# Mutations in a nanobody designed against a Desulfoluna methyltransferase

The target is an S-adenosyl-L-methionine-dependent methyltransferase from Desulfoluna.

Target sequence: MDALQNRFTAIRNALEATICTVQGVEIIEKALMTLAGHPEVLRLAPEAETWRNHLAAARVDGDTEEQEYALLELYRTLHTAGAGYTEEEKKQLDEQKGLHGLSGGLLPLLMTKELVSPDTCMADLGAGNGLQGLLLQCLCPHRHTLQVELSKGHLNAGRLFQRILGIADHRVSWRHGDLFATDLSGVTLLYLYRPVRPSETTLPLYRKLAATIGAMDRPIHLVSVADCLTPHLDPPVSPLYDDGFVTITAVEPRASLTK

Starting nanobody, numbered sequentially: QVQLVESGGGLVQAGGSLRLSCAASGIPLFNFVVAWYRQDPGKQRALVARIINRRRIEYDDSVKGRFTISRDNAKNTVHLQMNSLKPEDTAVYYCNAAVDDVGLEYWGQGTQVTVSS

This is the structural model for those sequences.
């Protein structure tokens, strides 16, 4: 069967047992601890100091369950960091509350890592403060990550994180804008964590995005968490992996399919 | 397809115990916030217990100390141990699995719990 699908399944099974033993988690932990030790980050996310201290203590004690709990709470805290949304932004984003802090938040990251090569050009549509894409750069440095987000406060937090983590300027671009109108030229890997909830008003946006992807002149991998996108691909594409939470799809250009 | 199947309901005398089980297929429950809800005739579903991760558990005040939610990831199941049952615990109990308020959620078909005086 598909070796890549077997790797995704293995990652899911390992995280089900405990996150602390999964390959790459050490790099993630180091990055998060670096952020949580920085005064500018602590001004944005004061609770990060609490979870940093819990994680450090749990490591000394060898308490694997407390390590896992503290790591996930630290991730959740940092992943939501940023200045407040405008009133308009708050209304649009209310449906996205509670996206973070579960072990599943790191599961898509670790699965996405398996698709990354040095030549990868990734886009995160609805990136928040872009922590996911920055952690991916830490795990497996690659050519470029485009971070698209509506909130200026989150984008500013993301730029701060990039600087503190020492990720080179040319590796990451930050775009304040409509994720459904983003130019995807050159993108080889697209990441979405359900950036808007499906409704009568938002389903057409997912259909439009799917049409844009289907019209691209190069292959692209899609990592869609809480997937609202892949059912709209035309022609339909069977996922490489789908466990009801993470859906991973390889989309070929139409010219390649007919020639 | 995703399916949540509740079991363990039934008729029990006041002061007795029941153990509800929710077995999932098609999703890995460890990624989900799993909850038990109850529905009284003519009313909206109300939260009884929620397990968010190994250490974040929430109970409605009326069941604290009597009910225990637990998760068995290896069997892809969640349980509700219901002790010291009272007639007011009579309801249909539903299993719910959801991801971080992103609108991805699944419901079971429900299991009837009836507590007689």

All structures and outcomes here are computational predictions, not measurements.

## 1. L104V

Upon L104V, the complex is predicted to form far less readily. The binder's Leu104, in CDR3, rests against target Ala226, whereas the variant cannot be placed reliably. Valine is shorter and branches nearer the backbone, so it may fail to reach this small nonpolar partner. The starting design remains the running best.

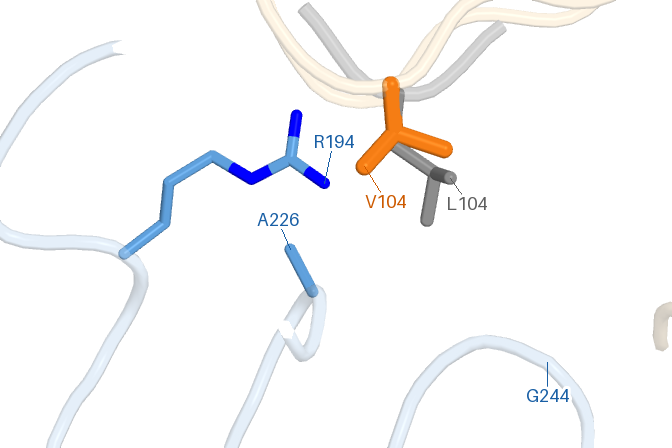
L104V near target Arg194, Ala226 and Gly244, with the old side chain gray, the new one orange and target residues blue. Throughout, dashed lines are the polar contacts of just the one model drawn; the discussion ignores those that don't recur across predictions.

## 2. I27Q and D100V

Here I27Q and D100V are examined. Predicted binding is greatly diminished, and both are dropped. The binder's Ile27, in CDR1, lies against target Gly244, while its Asp100, in CDR3, has no stable partner. Polar glutamine may suit that close nonpolar contact poorly, but the variant's placement is too uncertain to tell.

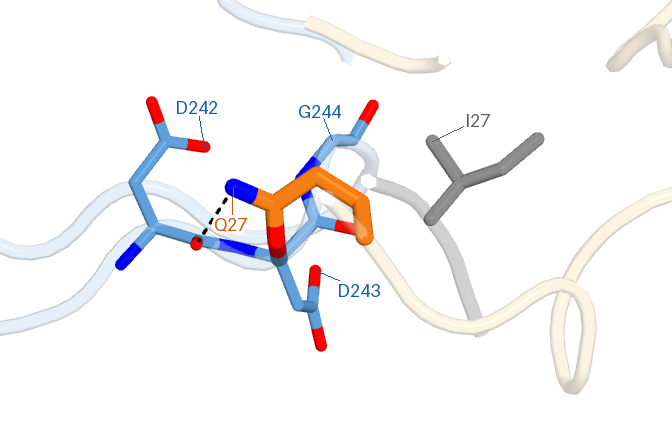
I27Q near target Asp242, Asp243 and Gly244.

## 3. I27L, N53P and Y106W

Modelling of I27L, N53P and Y106W places the variant below the running best, and it is discarded. Beforehand, the binder's Ile27 meets target Gly244, its Tyr106 (CDR3) grazes the same glycine, and its Asn53 (CDR2) brushes target Tyr69 and Glu73. No dependable binding geometry emerges afterwards. Proline could strain CDR2, though any of the three may be responsible.

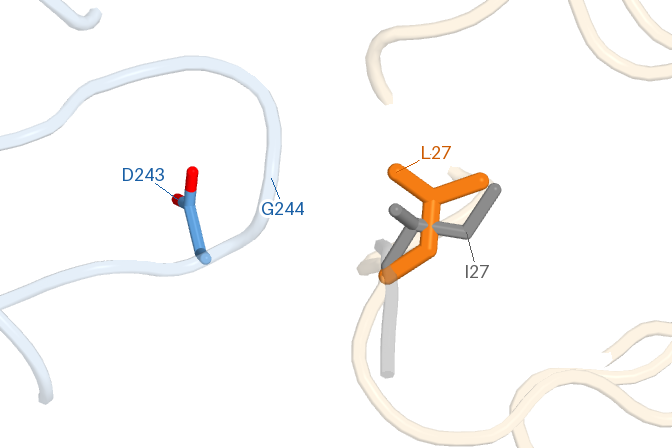
I27L beside target Asp243 and Gly244.

## 4. R55Y, V99W and L104G

The predicted annotation for R55Y, V99W and L104G is strongly affinity-reducing, and none is kept. The binder's Arg55, in CDR2, pairs with target Glu66 and leans on Tyr69, while its Val99 and Leu104, in CDR3, meet target Phe245 and Ala226. The variant has no trustworthy placement. Lost charge, added bulk and removal of the leucine side chain are all plausible causes.

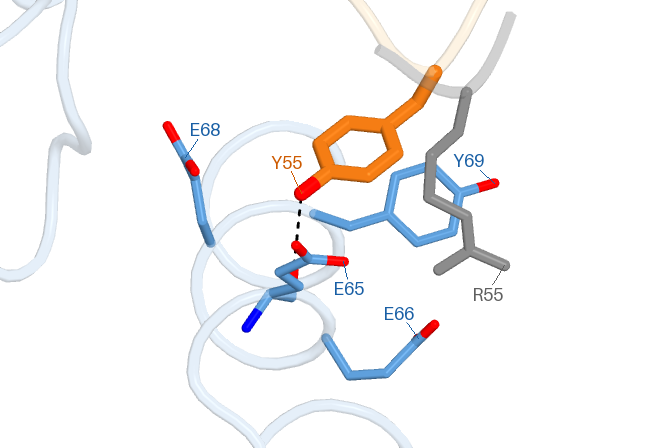
R55Y near target Glu65, Glu66, Glu68 and Tyr69.

## 5. N53R and D100E

The N53R and D100E variant is predicted to engage the target about as strongly as the running best, which stays in place. The binder's Arg53 turns a glancing contact into a salt bridge with target Glu73, but also approaches the positively charged target Arg76, so attraction and repulsion may cancel. Its Glu100, like the aspartate, finds no lasting partner.

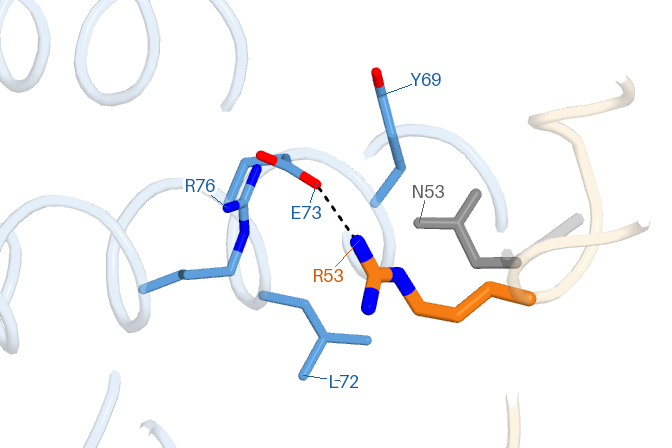
N53R among target Tyr69, Leu72, Glu73 and Arg76.

## 6. I27K, R54Y and D101I

Following I27K, R54Y and D101I, the target is expected to be bound far worse, and the variant is set aside. In the running best, the binder's Arg54 (CDR2) forms a salt bridge with target Glu68 and a hydrogen bond to the Ala17 backbone. Its Asp101 (CDR3) bonds through the backbone to target Arg197, and its Ile27 meets target Gly244. Tyrosine cannot reproduce the salt bridge, but without a credible model of this complex the loss cannot be apportioned.

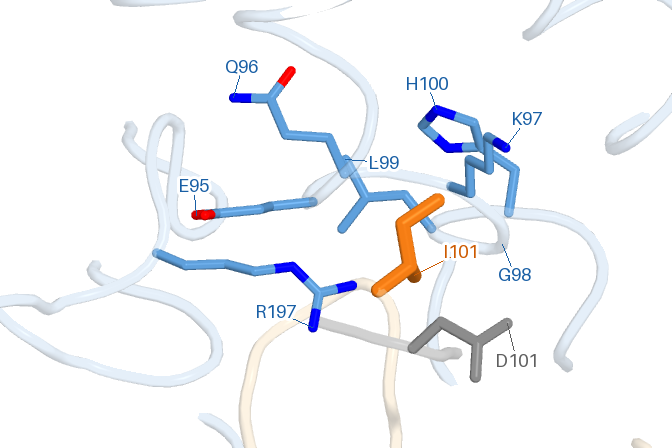
D101I, laid onto the earlier design's pose, near target Gly98, Leu99, His100 and Arg197.

## 7. G103D

Upon G103D, the complex is predicted to form about as readily, and the mutation is not adopted. The binder's Gly103, in CDR3, only skims target Arg194 and Arg197. Aspartate adds a salt bridge to Arg197 and a backbone hydrogen bond to Arg194. The charges are complementary, but the cost of stripping water from them may offset the gain.

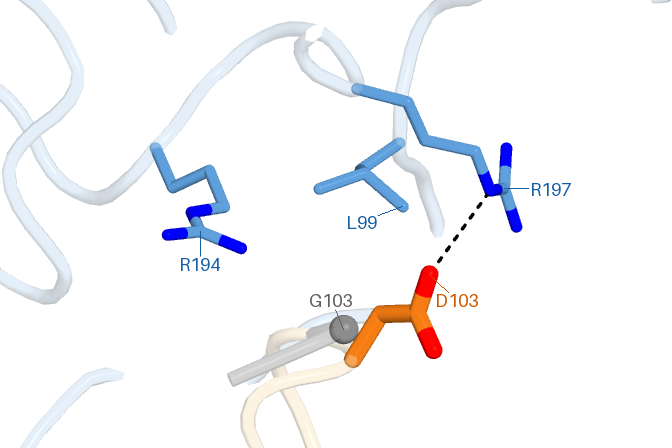
G103D beside target Leu99, Arg194 and Arg197.

## 8. G26Y

Here G26Y is examined. Predicted binding is essentially unaffected, and the glycine stays. The binder's Gly26, in CDR1, lightly contacts target Asp243 and Gly244, and tyrosine makes equally faint contact with Arg12 and Asp243. The ring apparently finds no surface to bury itself against.

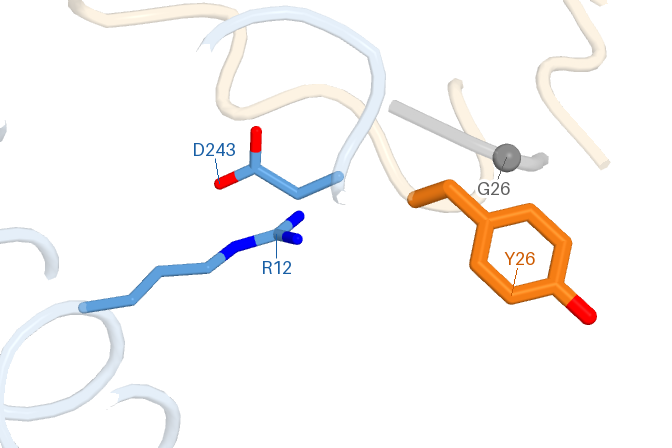
G26Y near target Arg12 and Asp243.

## 9. D100E

Modelling of D100E alone places it level with the running best, which is retained. Neither acid at binder position 100 holds a steady contact with the target, so lengthening the side chain seems to offer nothing.

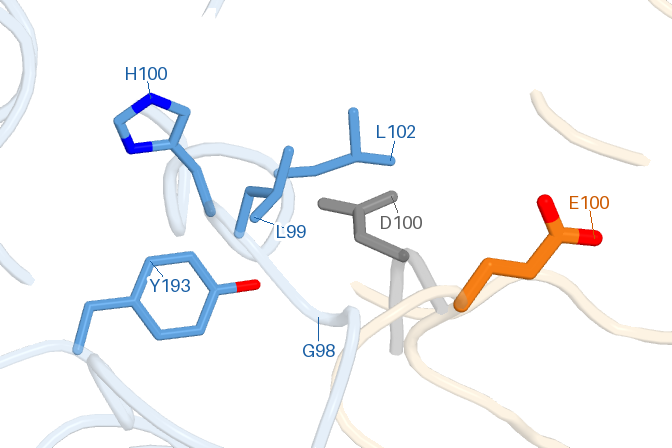
D100E near target Gly98, Leu99, His100, Leu102 and Tyr193.

## 10. N31L

The predicted annotation for N31L is strongly affinity-enhancing, and this variant becomes the running best. The binder's Asn31, in CDR1, sits against target Leu107 and Phe245. Leucine keeps both contacts and extends to target Ser103 and Gly104. Replacing a polar amide with a hydrocarbon of similar size probably suits these hydrophobic neighbours.

Elsewhere, the binder's Pro28 reaches target Phe245, its Leu104 reaches target Arg194, and its Asp100 gains a backbone hydrogen bond to target Arg197, suggesting that both loops seat more closely.

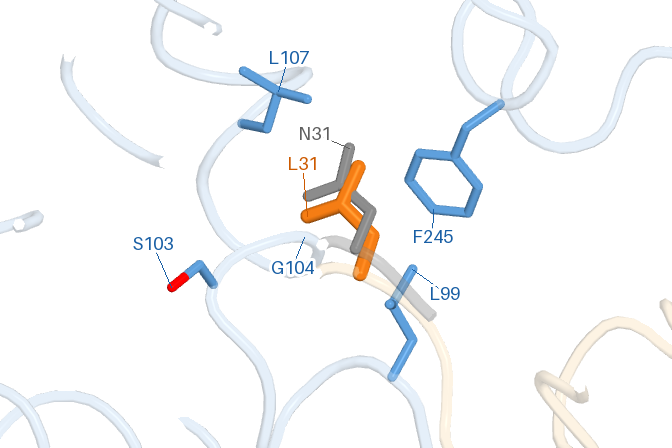
N31L among target Leu99, Ser103, Gly104, Leu107 and Phe245.

## 11. N53R and Y106K

The N53R and Y106K variant is predicted to engage the target far less strongly than the running best, and is dropped. Binder residue 53 moves from target Tyr69 to Leu72, while neither side chain at 106 makes a stable contact. The binder shifts, and its Pro28, Val102 and Leu104 lose target Phe245, Ala226 and Arg194, respectively. N53R was tolerated in variant 5, which casts suspicion on Y106K, but the background has since changed.

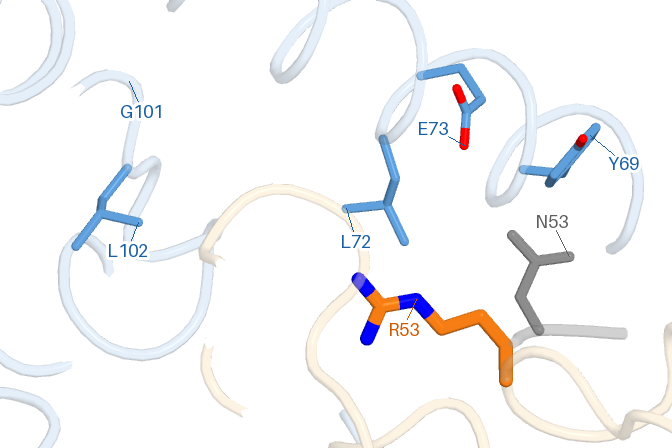
N53R near target Tyr69, Leu72, Glu73 and Leu102.

## 12. I27Y, F30K and V99W

Following I27Y, F30K and V99W, the target is expected to be bound far worse, and none is retained. The binder's Phe30, in CDR1, lies across target Arg12, Leu15, Glu16 and Ser103. Lysine instead hydrogen-bonds to the target backbone at residues 15–17 and pairs with Glu68. The binder's Tyr27 leaves target Gly244 for Arg12 and Asp243, and its Trp99 reaches target Phe245, which Val99 does not steadily touch in the running best.

The binder also shifts, separating its Leu31 from target Leu107 and its Pro28 from target Asp243 and Phe245. The new polar bonds apparently do not repay the lost packing.

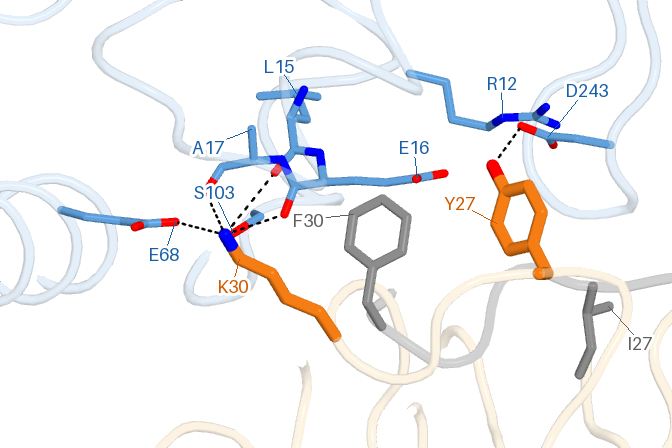
F30K and I27Y near target Arg12, Leu15, Glu16, Glu68 and Asp243.

## 13. I27V

Upon I27V, the complex is predicted to form about as readily, leaving the running best unchanged. Valine preserves the contact with target Gly244, so the extra carbon of the binder's Ile27 seems dispensable. A new salt bridge between binder Arg55 and target Glu65 brings no evident benefit.

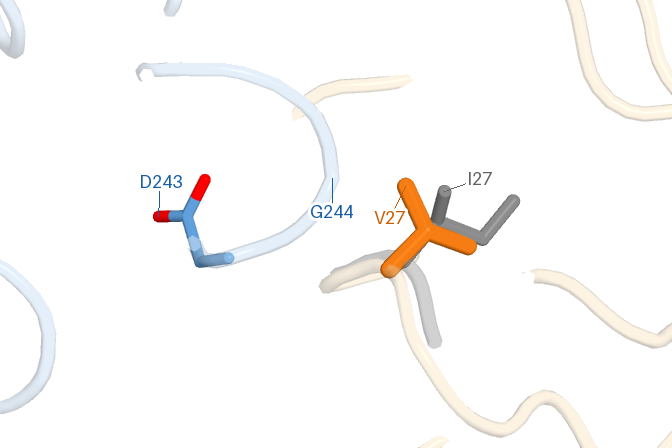
I27V beside target Asp243 and Gly244.

## 14. P28I

Here P28I is examined. Predicted binding is diminished, and proline stays. The binder's Pro28, in CDR1, contacts target Arg12, Asp243 and Phe245. Isoleucine keeps Arg12 and forms a backbone-to-backbone hydrogen bond with Asp243, but loses Phe245, while binder Leu104 parts from target Arg194. The larger side chain may fit this spot poorly.

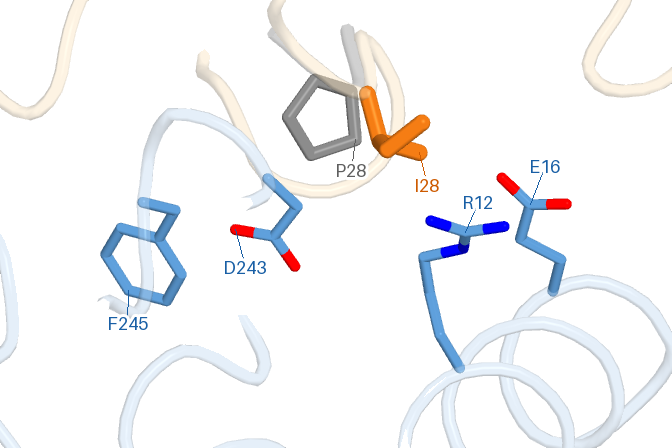
P28I near target Arg12, Glu16, Asp243 and Phe245.

## 15. P28T, D100S and G103D

Modelling of P28T, D100S and G103D places the variant above the running best, and all three are carried forward. The binder's Thr28 makes the same contacts as the unfavourable Ile28, so these alone do not explain the gain. Its Ser100 gives up the backbone bond to target Arg197 and grazes Leu99. Its Asp103 again pairs with target Arg197 and bonds to Arg194, an arrangement that was neutral in variant 7.

Meanwhile, binder Arg54 gains target Leu102 and the Leu15 backbone, binder Leu31 trades target Phe245 for Asp243, and CDR2 releases target Tyr69. No single mutation can be credited.

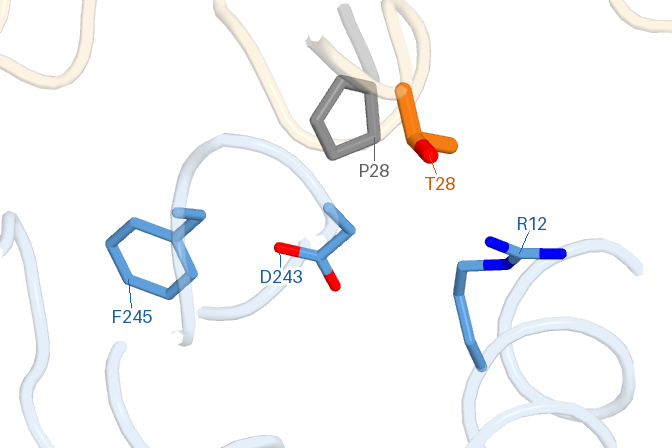
P28T near target Arg12, Asp243 and Phe245.

## 16. F30Y and Y106H

The predicted annotation for F30Y and Y106H is strongly affinity-reducing, and both are discarded. The binder's Tyr30 keeps target Leu15 and Glu16 but loses the phenylalanine's contacts with Arg12 and Leu102. Its His106 loses the tyrosine's light contact with target Gly244. The binder's Arg50, Arg54 and Leu104 also separate from target Leu99, Leu102 and Phe245, respectively. The added hydroxyl may be hard to accommodate, although Y106H could equally contribute.

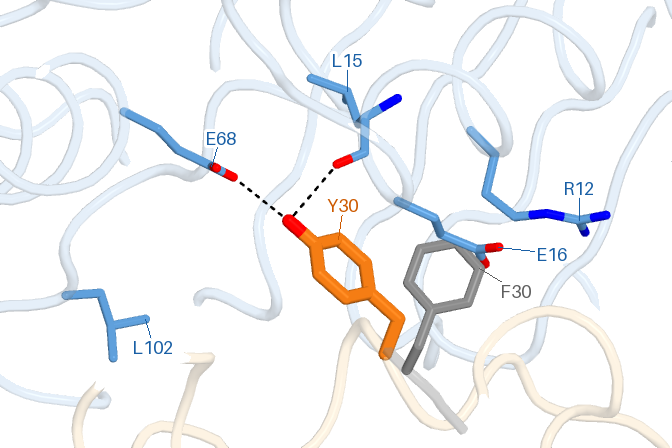
F30Y among target Arg12, Leu15, Glu16, Glu68 and Leu102.

## 17. I27V and V99T

The I27V and V99T variant is predicted to engage the target more strongly than the running best, and replaces it. The binder's Val27 still meets target Gly244. Its Thr99, shaped like valine, keeps the contact this position now makes with target Phe245 and adds a hydrogen bond to the target's Gly101 backbone.

Binder Gly26 and Leu31 gain backbone bonds to target Gly244 and Leu102, and binder Asp101 pairs with target Arg76, while binder Val102 loses its bond to target Arg194. Since I27V was neutral earlier, V99T is the likelier contributor, though it is never tested alone.

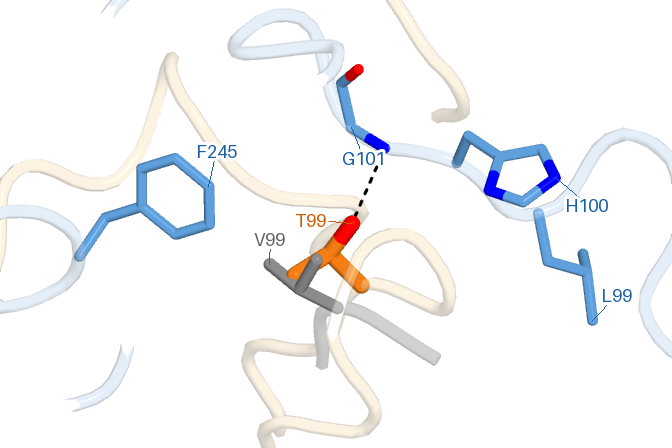
V99T near target Leu99, His100, Gly101 and Phe245.

## The resulting design and the target's preferences

The best design overall carries I27V, P28T, N31L, V99T, D100S and G103D. Its interface is modelled confidently, and it is predicted to bind far better than the starting nanobody.

Final sequence: QVQLVESGGGLVQAGGSLRLSCAASGVTLFLFVVAWYRQDPGKQRALVARIINRRRIEYDDSVKGRFTISRDNAKNTVHLQMNSLKPEDTAVYYCNAATSDVDLEYWGQGTQVTVSS

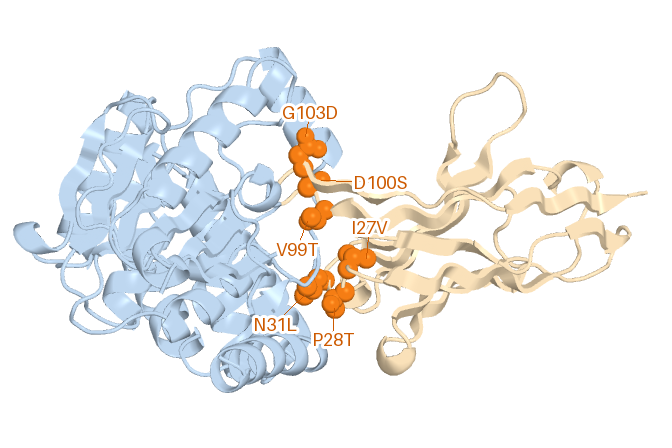
The whole final complex, with the target pale blue, the binder pale orange and side chains that differ from the start as orange spheres.

In CDR1, the predictions most clearly favour leucine at binder position 31, beside target Leu107, the only mutation to give a gain on its own. They also favour retaining Phe30 against the target helix bearing Arg12, Leu15 and Glu16. Isoleucine or valine suits position 27, against target Gly244, and proline or threonine is accommodated at 28.

In CDR2, the binder's Arg54 links target Glu68 to the backbone of residues 15–17, while its Arg50 and Ile52 cover target Leu99. In CDR3, the models favour nonpolar Val102 and Leu104 against target Ala226 and Phe245, small polar residues at 99 and 100 beside the target's 99–101 loop, and aspartates at 101 and 103 facing target Arg76 and Arg197. Much of this support comes from contacts and combined mutations rather than isolated tests.

The predictions argue against shortening binder Leu104 or placing isoleucine at 28. Replacing Phe30 or Tyr106, or putting tryptophan at 99, also fares poorly, though only ever in combination. An added salt bridge alone brings no reliable predicted gain: the target appears to favour well-fitted nonpolar contacts, supported by hydrogen bonds to its backbone.